Engineer: The target is an AAA family ATPase from Bacillota.

Target sequence: MEFIQSEKMKRSEYFNIMIYAKPGAGKTTTVKYLEGKKLMLDCDGTSKVLSGLPNITIATLDPRNPVQKMADFYGYAKKHAEEYDNVVIDNLSHYQKVWLMFNGRNTKSGQPELQHYGIFDTHLIDLISVFNNLPNTNIVYTAWENTRQIQMESGQLYNQFLPDIREKVVN

Starting minibinder: RRRRVRYLLEVEDGDRVVKFLFDLDTPDDDPDPSRDRRFVRRIRKNIRALLDAFPDFRFQIRPWRRVDR

The two are predicted to dock like this:
């Protein structure tokens, strides 16, 4: 059992927010315009948000070891969240893709299987929970808008991965 | 008693739409998002710079209806 002081339970002054949009609709713009200091994990590897912006600290996800890099980022954020006005994970949809490919790489097909999607669902719920509980900072996630259903019958593993992330986040 | 309620903020300008999902602690007897004016004001402050990127910026905040039963 973990006890939390009432001051840290004042989560209403800080928000946990998911930002999602179609490609090119403004995801990078939204992150750039968050007020205050930002600690960001860049899962896409583009880091274009760095163009001349002050007050942002960026870690880059390594697609060859995404599990360790996410764990390292959380460890840093856990120790330093109160130093930042915003902790940002940009982009959970891409993280999902990278995570599934990494954990599915040793299957016979080289592709993620149904069990990997189930494991990822649990992982993502836990990940969002632990980040959402960081004290005294806003938690901001970005994602692609899921407007595509990649052929359930022949791309089924890929499609489940996208709807699951959206359902888990909004529920 | 309080509960977390999920809200949708849509920001649109023509065919460009950005969506924000966020949770607010809401009293069980009043799920109206306008009651947390300090939190809404803080969100608006954080998105003020977006107004320059969307000349006809408009937004609504409403409860997310997917799961609420």
């Amino acid at each position: 059992m973990e006890f939390i002081q009432s001051e840290k339970m004042k989560r209403s002054e800080y928000f946990n927010i998911m930002i999602y949009a179609k490609p090119g609709a403004g995801k990078t713009t939204t992150v750039k315009y968050l007020e205050g200091k930002k600690l960001m994990l860049d899962c896409d590897g583009t880091s274009k948000v760095l163009s001349g912006l002050p007050n942002i600290t960026i870690a880059t996800l390594d697609p060859r070891n995404p599990v360790q890099k996410m764990a390292d980022f959380y460890g840093y954020a856990k120790k330093h969240a109160e130093e930042y006005d915003n902790v940002v994970i940009d982009n959970l949809s891409h993280y999902q893709k990278v995570w599934l490919m990494f954990n599915g790489r040793n299957t016979k097909s080289g592709q993620p299987e149904l069990q990997h999607y189930g494991i990822f669902d649990t992982h993502l719920i836990d990940l969002i929970s632990v980040f959402n509980n960081l004290p005294n900072t806003n938690i901001v996630y970005t994602a692609w808008e899921n407007t595509r259903q990649i052929q359930m019958e022949s791309g089924q593993l890929y499609n489940q991965f996208l709807p699951d992330i959206r359902e888990k986040v909004v529920n | 008693r309080r509960r977390r309620v999920r809200y949708l903020l849509e920001v649109e300008d023509g065919d460009r739409v950005v969506k924000f999902l966020f949770d607010l602690d809401t009293p069980d007897d009043d799920p109206d998002p306008s009651r947390d004016r300090r939190f809404v004001r803080r969100i608006r402050k954080n998105i003020r710079a977006l107004l320059d990127a969307f000349p006809d910026f408009r937004f609504q905040i409403r409860p997310w209806r997917r799961v609420d039963r």

Analyst: All structures and binding effects discussed here are predicted, not measured.

Engineer: What does V18I+K19R do in the binder's second strand?

Analyst: It is expected to help, and both substitutions are kept. Like the lysine, R19 forms a backbone hydrogen bond with target Y20 and a salt bridge with E145, but it also lies against F161. Binder position 18 shifts from target G26 to A25. Arginine's flat end may suit the aromatic neighbours, though either substitution could be responsible.

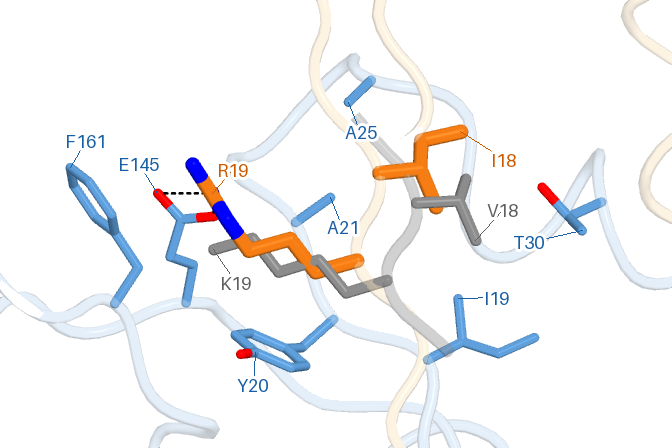
V18I+K19R near target Y20, A25, E145 and F161, with the old binder overlaid on the new pose, old side chains gray, new ones orange and target residues blue. The close-ups each come from a single predicted structure, whose polar contacts are dashed; the text follows the consensus of the predictions, so the two can differ.

Engineer: What about F54V, in a binder loop?

Analyst: It should make little difference, so F54 stays. The phenylalanine only grazes target T30, and valine finds no lasting contact.

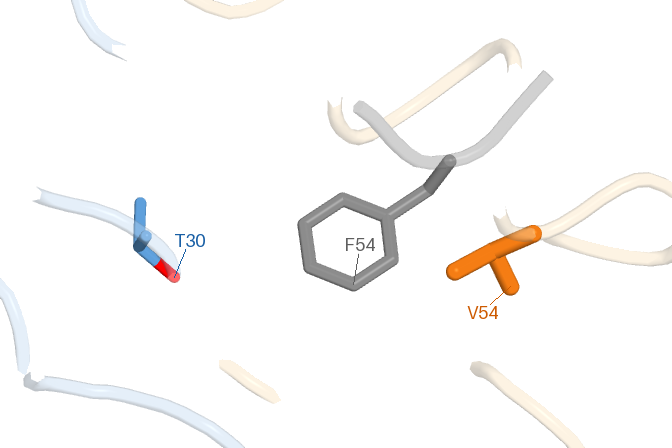
F54V beside target T30.

Engineer: And L24F, in the second strand?

Analyst: This is predicted to help and joins the best design so far. Leucine hardly reaches target F15, whereas phenylalanine rests against it, plausibly burying more nonpolar surface. Backbone hydrogen bonds also appear from binder D23 to target N16 and from binder N46 to target E35.

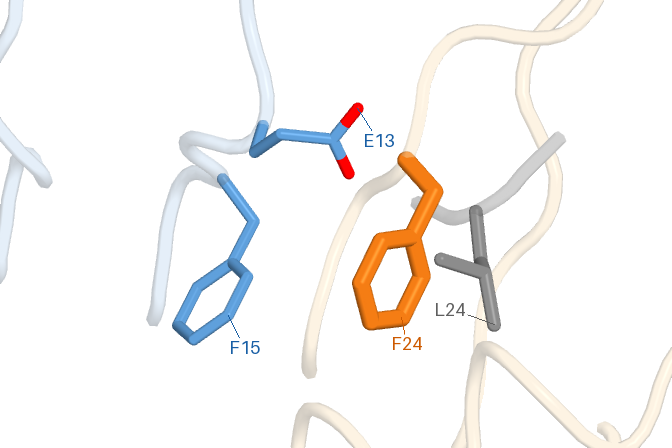
L24F near target E13 and F15.

Engineer: How does R6S+A49Q fare?

Analyst: The pair is expected to help and carries forward. In the first strand, serine gives up arginine's hydrogen bond to the backbone of target V170. In the helix, Q49 sits against target Y33, as alanine does. Its longer side chain may cover the ring better, but neither substitution is isolated.

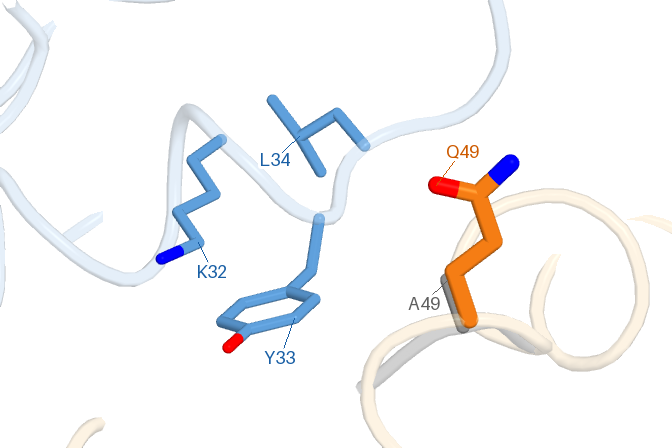
A49Q near target K32, Y33 and L34.

Engineer: What if that glutamine becomes valine, Q49V?

Analyst: That is predicted to hurt badly, so Q49 stays. Both residues touch target Y33, so the contacts don't explain it. Valine branches close to the backbone and may sit poorly in the helix.

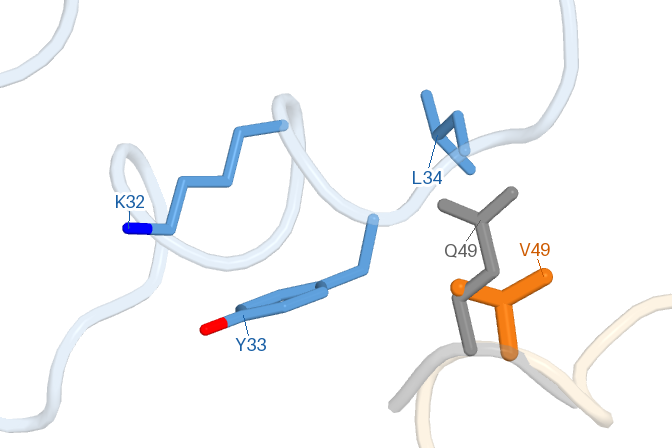
Q49V near target K32, Y33 and L34.

Engineer: And in combination, as D23T+Q49V?

Analyst: This mutant is expected to be about level with the best design so far, and is not kept. On the second strand, T23 retains the backbone bond to target N16, while new contacts link binder R4 to target N16, binder F24 to target R11 and binder D25 to target S12. Since Q49V alone is so costly, D23T appears to compensate, perhaps because threonine favors strands.

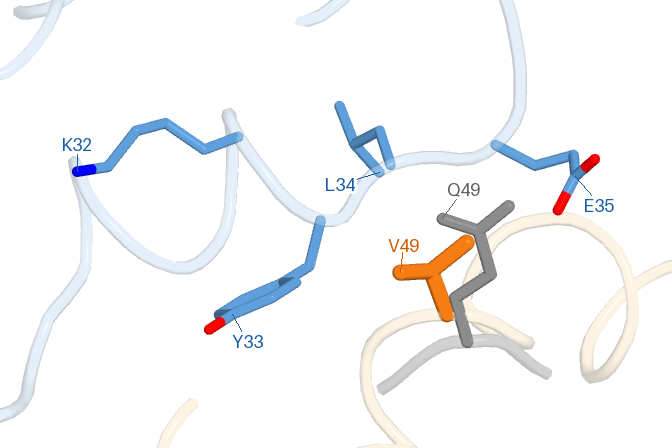
Q49V near target Y33, L34 and E35.

Engineer: What happens with R16L+F24L?

Analyst: It is expected to hurt severely and is dropped. Beforehand, binder loop residue R16 brushes target G24 and A25, and binder F24 meets target F15. The mutant cannot be placed reliably, so its contacts are unknown. Earlier designs dock with L24, so that reversal alone seems an incomplete explanation.

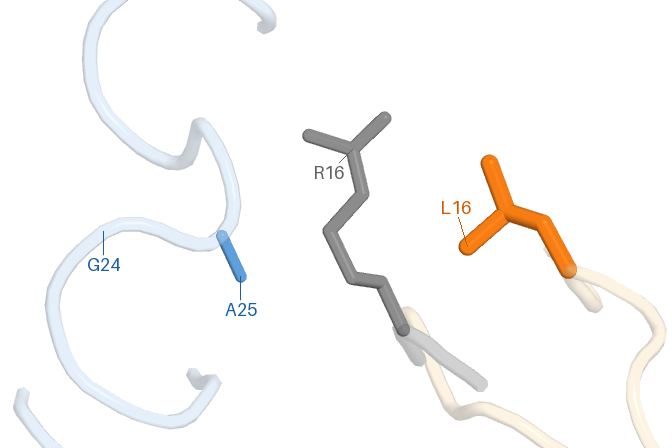
R16L near target G24 and A25, with the mutant overlaid on the earlier design's pose.

Engineer: How about D23T+D30P?

Analyst: These should help, and both are adopted. T23 preserves the backbone bond to target N16, and loop position 30 makes no lasting contact either way. Binder I43 gains contact with target F15, and binder N46 and R66 gain hydrogen bonds to target N138 and E167 respectively. A benefit from threonine fits its earlier compensation, though proline may also stiffen the loop.

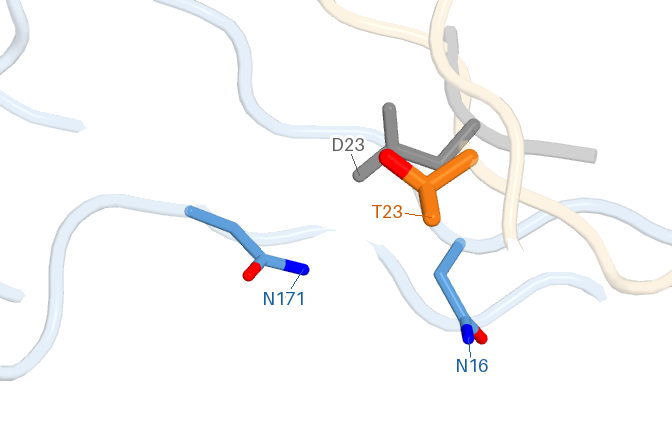
D23T near target N16 and N171.

Engineer: What does the neighbouring D29P do?

Analyst: No real change is predicted, and D29 stays. Neither residue engages the target from this loop. Elsewhere, binder I18 gains contacts while binder R42 and I43 lose theirs with target F15.

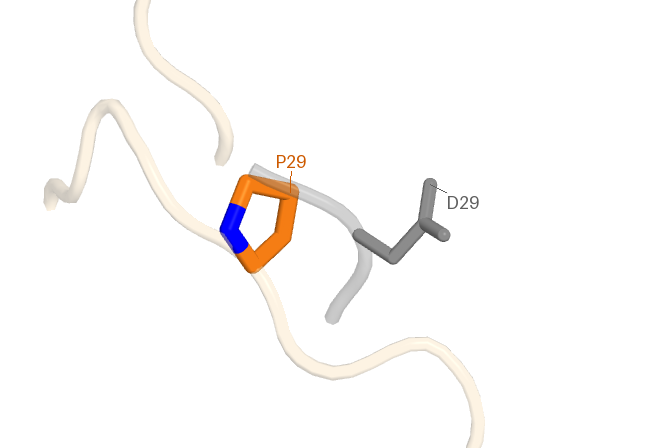
D29P, with no target residue close enough to show.

Engineer: And N46Q+P63Q?

Analyst: This mutant is expected to hurt greatly and is discarded. In the helix, Q46 keeps asparagine's hydrogen bonds to target E35 and N138 and adds one to N86, but leaves F15. Binder position 63, in the third strand, has no stable contact before or after. The cost could reflect lost packing or an effect of removing proline on the fold.

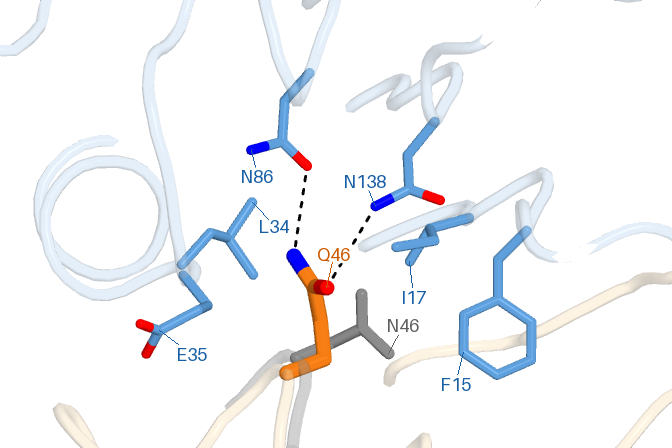
N46Q among target F15, E35, N86 and N138.

Engineer: What about V40M+R42K, both in the helix?

Analyst: They are predicted to hurt a great deal, so neither is kept. K42 still touches target F15 but lacks arginine's packing and salt bridge with E13. Binder position 40 stays off the target, though methionine could disturb the binder itself. The two effects cannot be separated here.

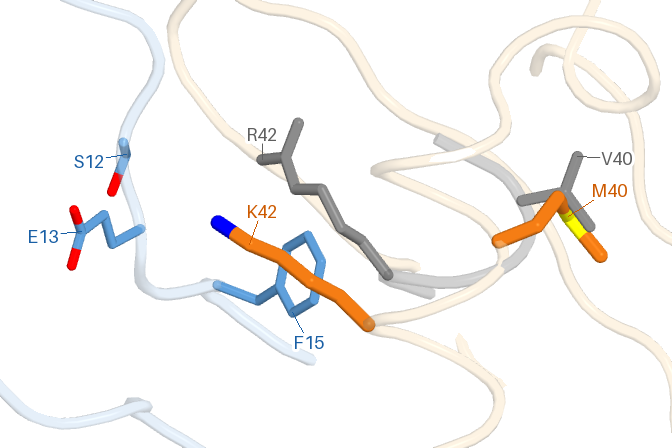
V40M+R42K with target S12, E13 and F15.

Engineer: Back on the second strand, how does R19Y do?

Analyst: It is expected to hurt, and R19 stays. Tyrosine keeps the backbone bond to target Y20 and touches E145, but loses the salt bridge and the F161 contact. This suggests that positive charge matters here more than an aromatic ring.

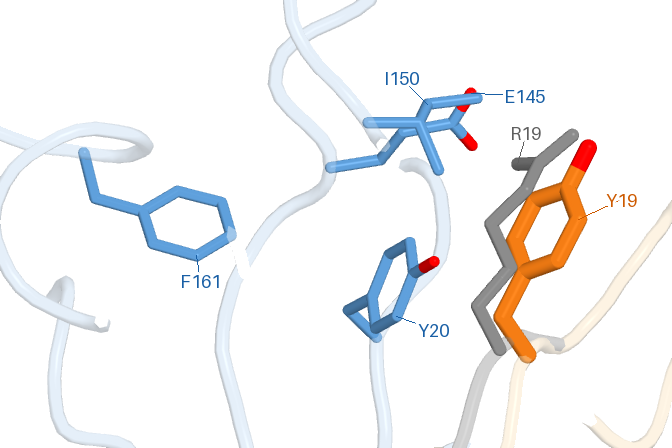
R19Y near target Y20, E145 and F161.

Engineer: What comes of R42K+D52G in the helix?

Analyst: The pair should hurt substantially and is set aside. K42 keeps the salt bridge to target E13 this time, but not the packing against E13 and F15. Binder position 52 goes from no lasting contact to skimming target Y33, while binder N46 loses its bonds to target E35 and N138. Flexible glycine may loosen the helix.

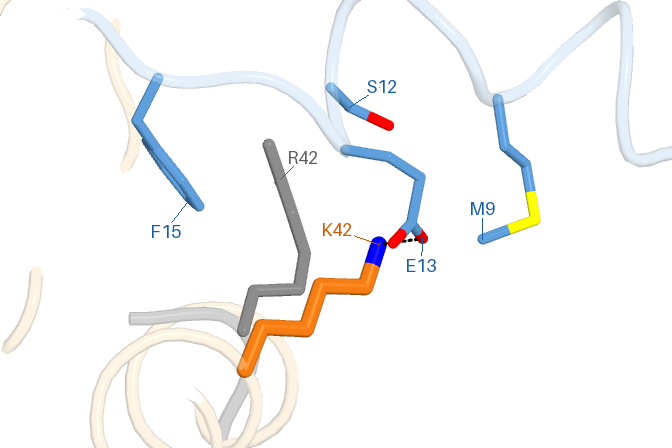
R42K near target S12, E13 and F15.

Engineer: And A53K, further along the helix?

Analyst: It is expected neither to help nor to hurt, so A53 remains. Both side chains lie against target Y33, suggesting room for extra length without a reward for it.

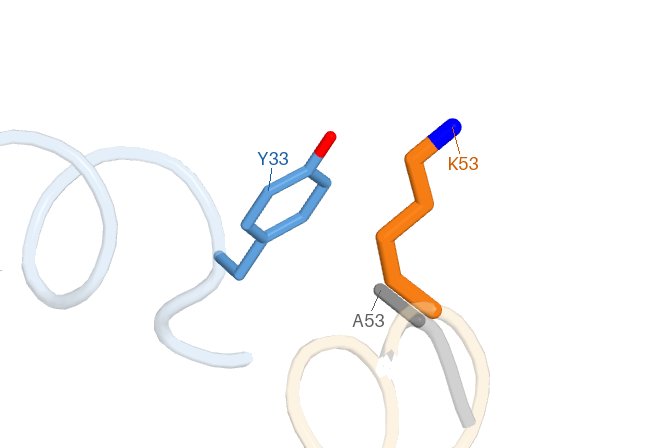
A53K beside target Y33.

Engineer: What does R42K+N46Q give?

Analyst: The predicted effect is about neutral, and the best design so far stands. K42 loses target E13 and only grazes F15, while Q46 retains asparagine's contacts with target F15, E35 and N138. Both are tolerated together, so the earlier large losses may owe more to their partners, P63Q, V40M and D52G.

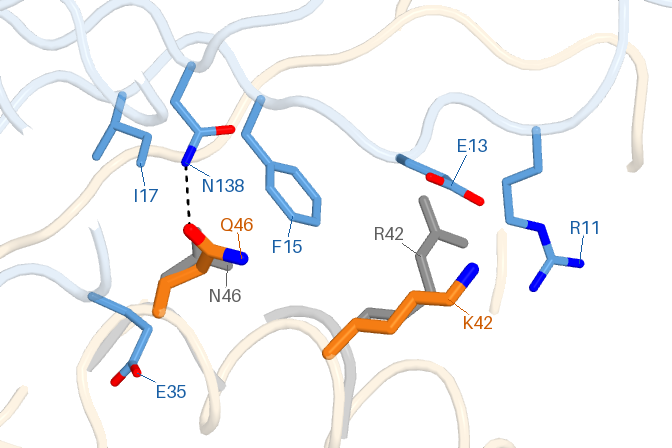
R42K+N46Q near target E13, F15, E35 and N138.

Engineer: How about D68E, in the binder's tail?

Analyst: Little change is expected, and it is not adopted. Glutamate loses aspartate's salt bridge to target R148, which suggests that this pairing is dispensable.

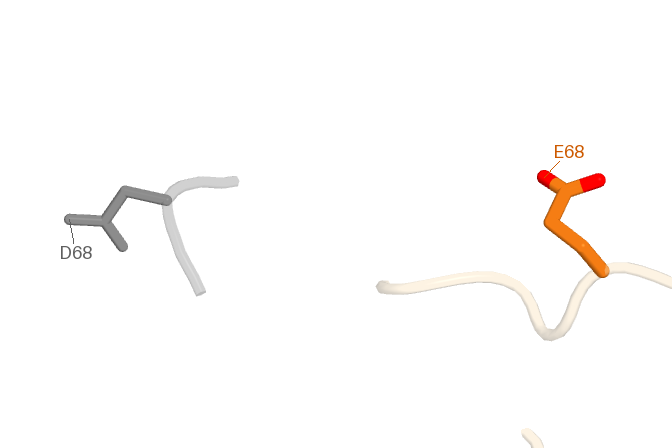
D68E, with the old binder overlaid on the new pose and no target residue close enough to show.

Engineer: And R19M+A53L?

Analyst: This is predicted to hurt, so both are left out. M19 holds on to target Y20 but loses the E145 salt bridge and F161 contact. L53 touches target Y33, as alanine does. Given the results for R19Y and A53K, losing arginine is the likelier cause.

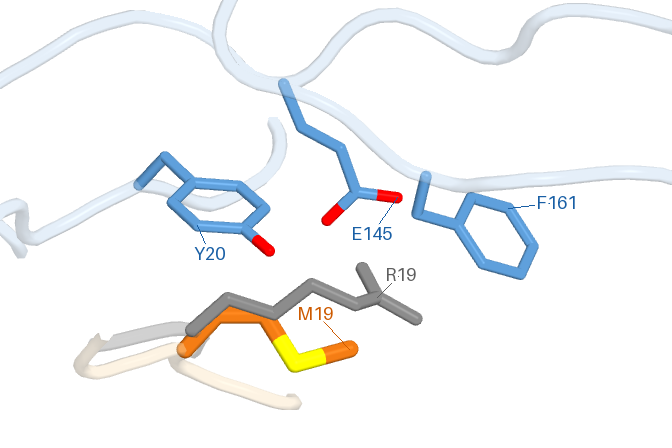
R19M near target Y20, E145 and F161.

Engineer: What about F20Y+R65V?

Analyst: Predicted binding is about the same, and neither is kept. On the second strand, either ring fits against target I17, I19 and T30, so the added hydroxyl seems tolerated. Binder tail position 65 only brushes target Q160 with either side chain.

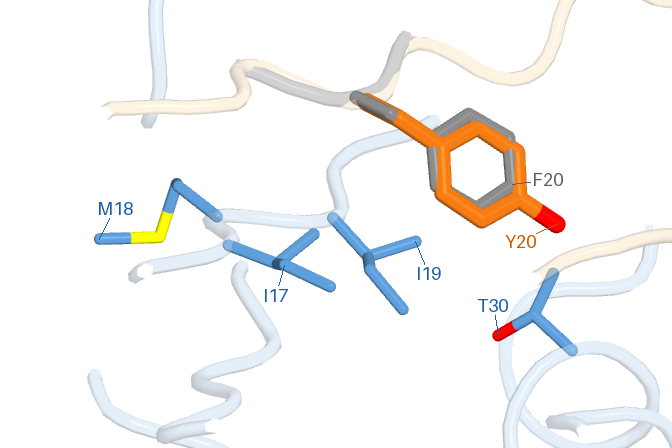
F20Y near target I17, I19 and T30.

Engineer: What does D52G do alone?

Analyst: It is expected to hurt heavily, so D52 stays. Neither residue holds a target contact, yet binder R42 loses target F15, and binder N46 again loses its bonds to target E35 and N138. Glycine probably destabilizes the helix that presents them, and could account for the loss with R42K+D52G.

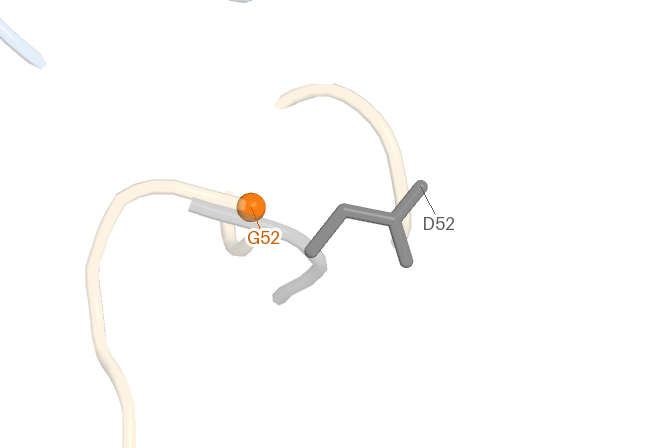
D52G, with no target residue near enough to draw.

Engineer: Which design is best overall?

Analyst: The one carrying R6S+V18I+K19R+D23T+L24F+D30P+A49Q. It is predicted to bind far better than the start, with a confidently modelled interface.

Its sequence: RRRRVSYLLEVEDGDRVIRFLFTFDTPDDPPDPSRDRRFVRRIRKNIRQLLDAFPDFRFQIRPWRRVDR

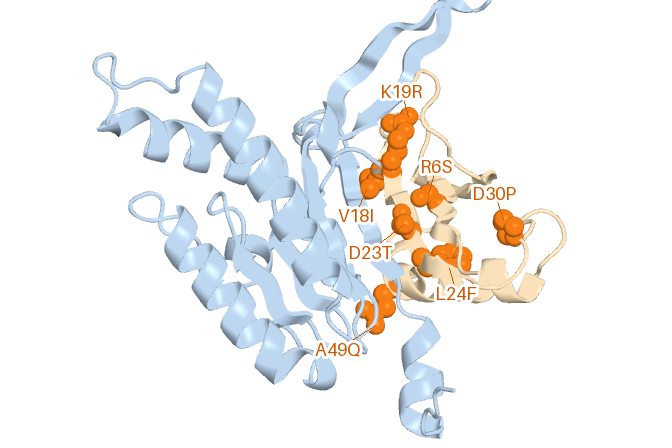
The final complex, with the target pale blue, the binder pale orange and side chains that differ from the start as orange spheres.

Engineer: So what does this target want from a binder?

Analyst: The predictions favor a strand whose positions 19, 21 and 23 pair backbone to backbone with target Y20, M18 and N16. Along it, they favor arginine at 19 for target E145 and F161, a strand-forming threonine at 23, and aromatic rings at 20, 22 and 24 over the nonpolar patch of target F15, I17 and I19.

The helix supplies the other main surface. Binder R42 and I43 cover target F15, an amide side chain at 46 bonds to target N138, and binder R48 pairs with target E35. Binder Q49, L50 and A53, with loop residue F54, gather around target Y33. Binder positions 53, 54 and 68 appear more forgiving.

The predictions argue against uncharged replacements at 19, glycine at 52 and, without compensation, valine at 49. R16L, V40M and P63Q remain suspect, though each appears only in a pair. Preserving the helix seems to matter even at positions that do not touch the target.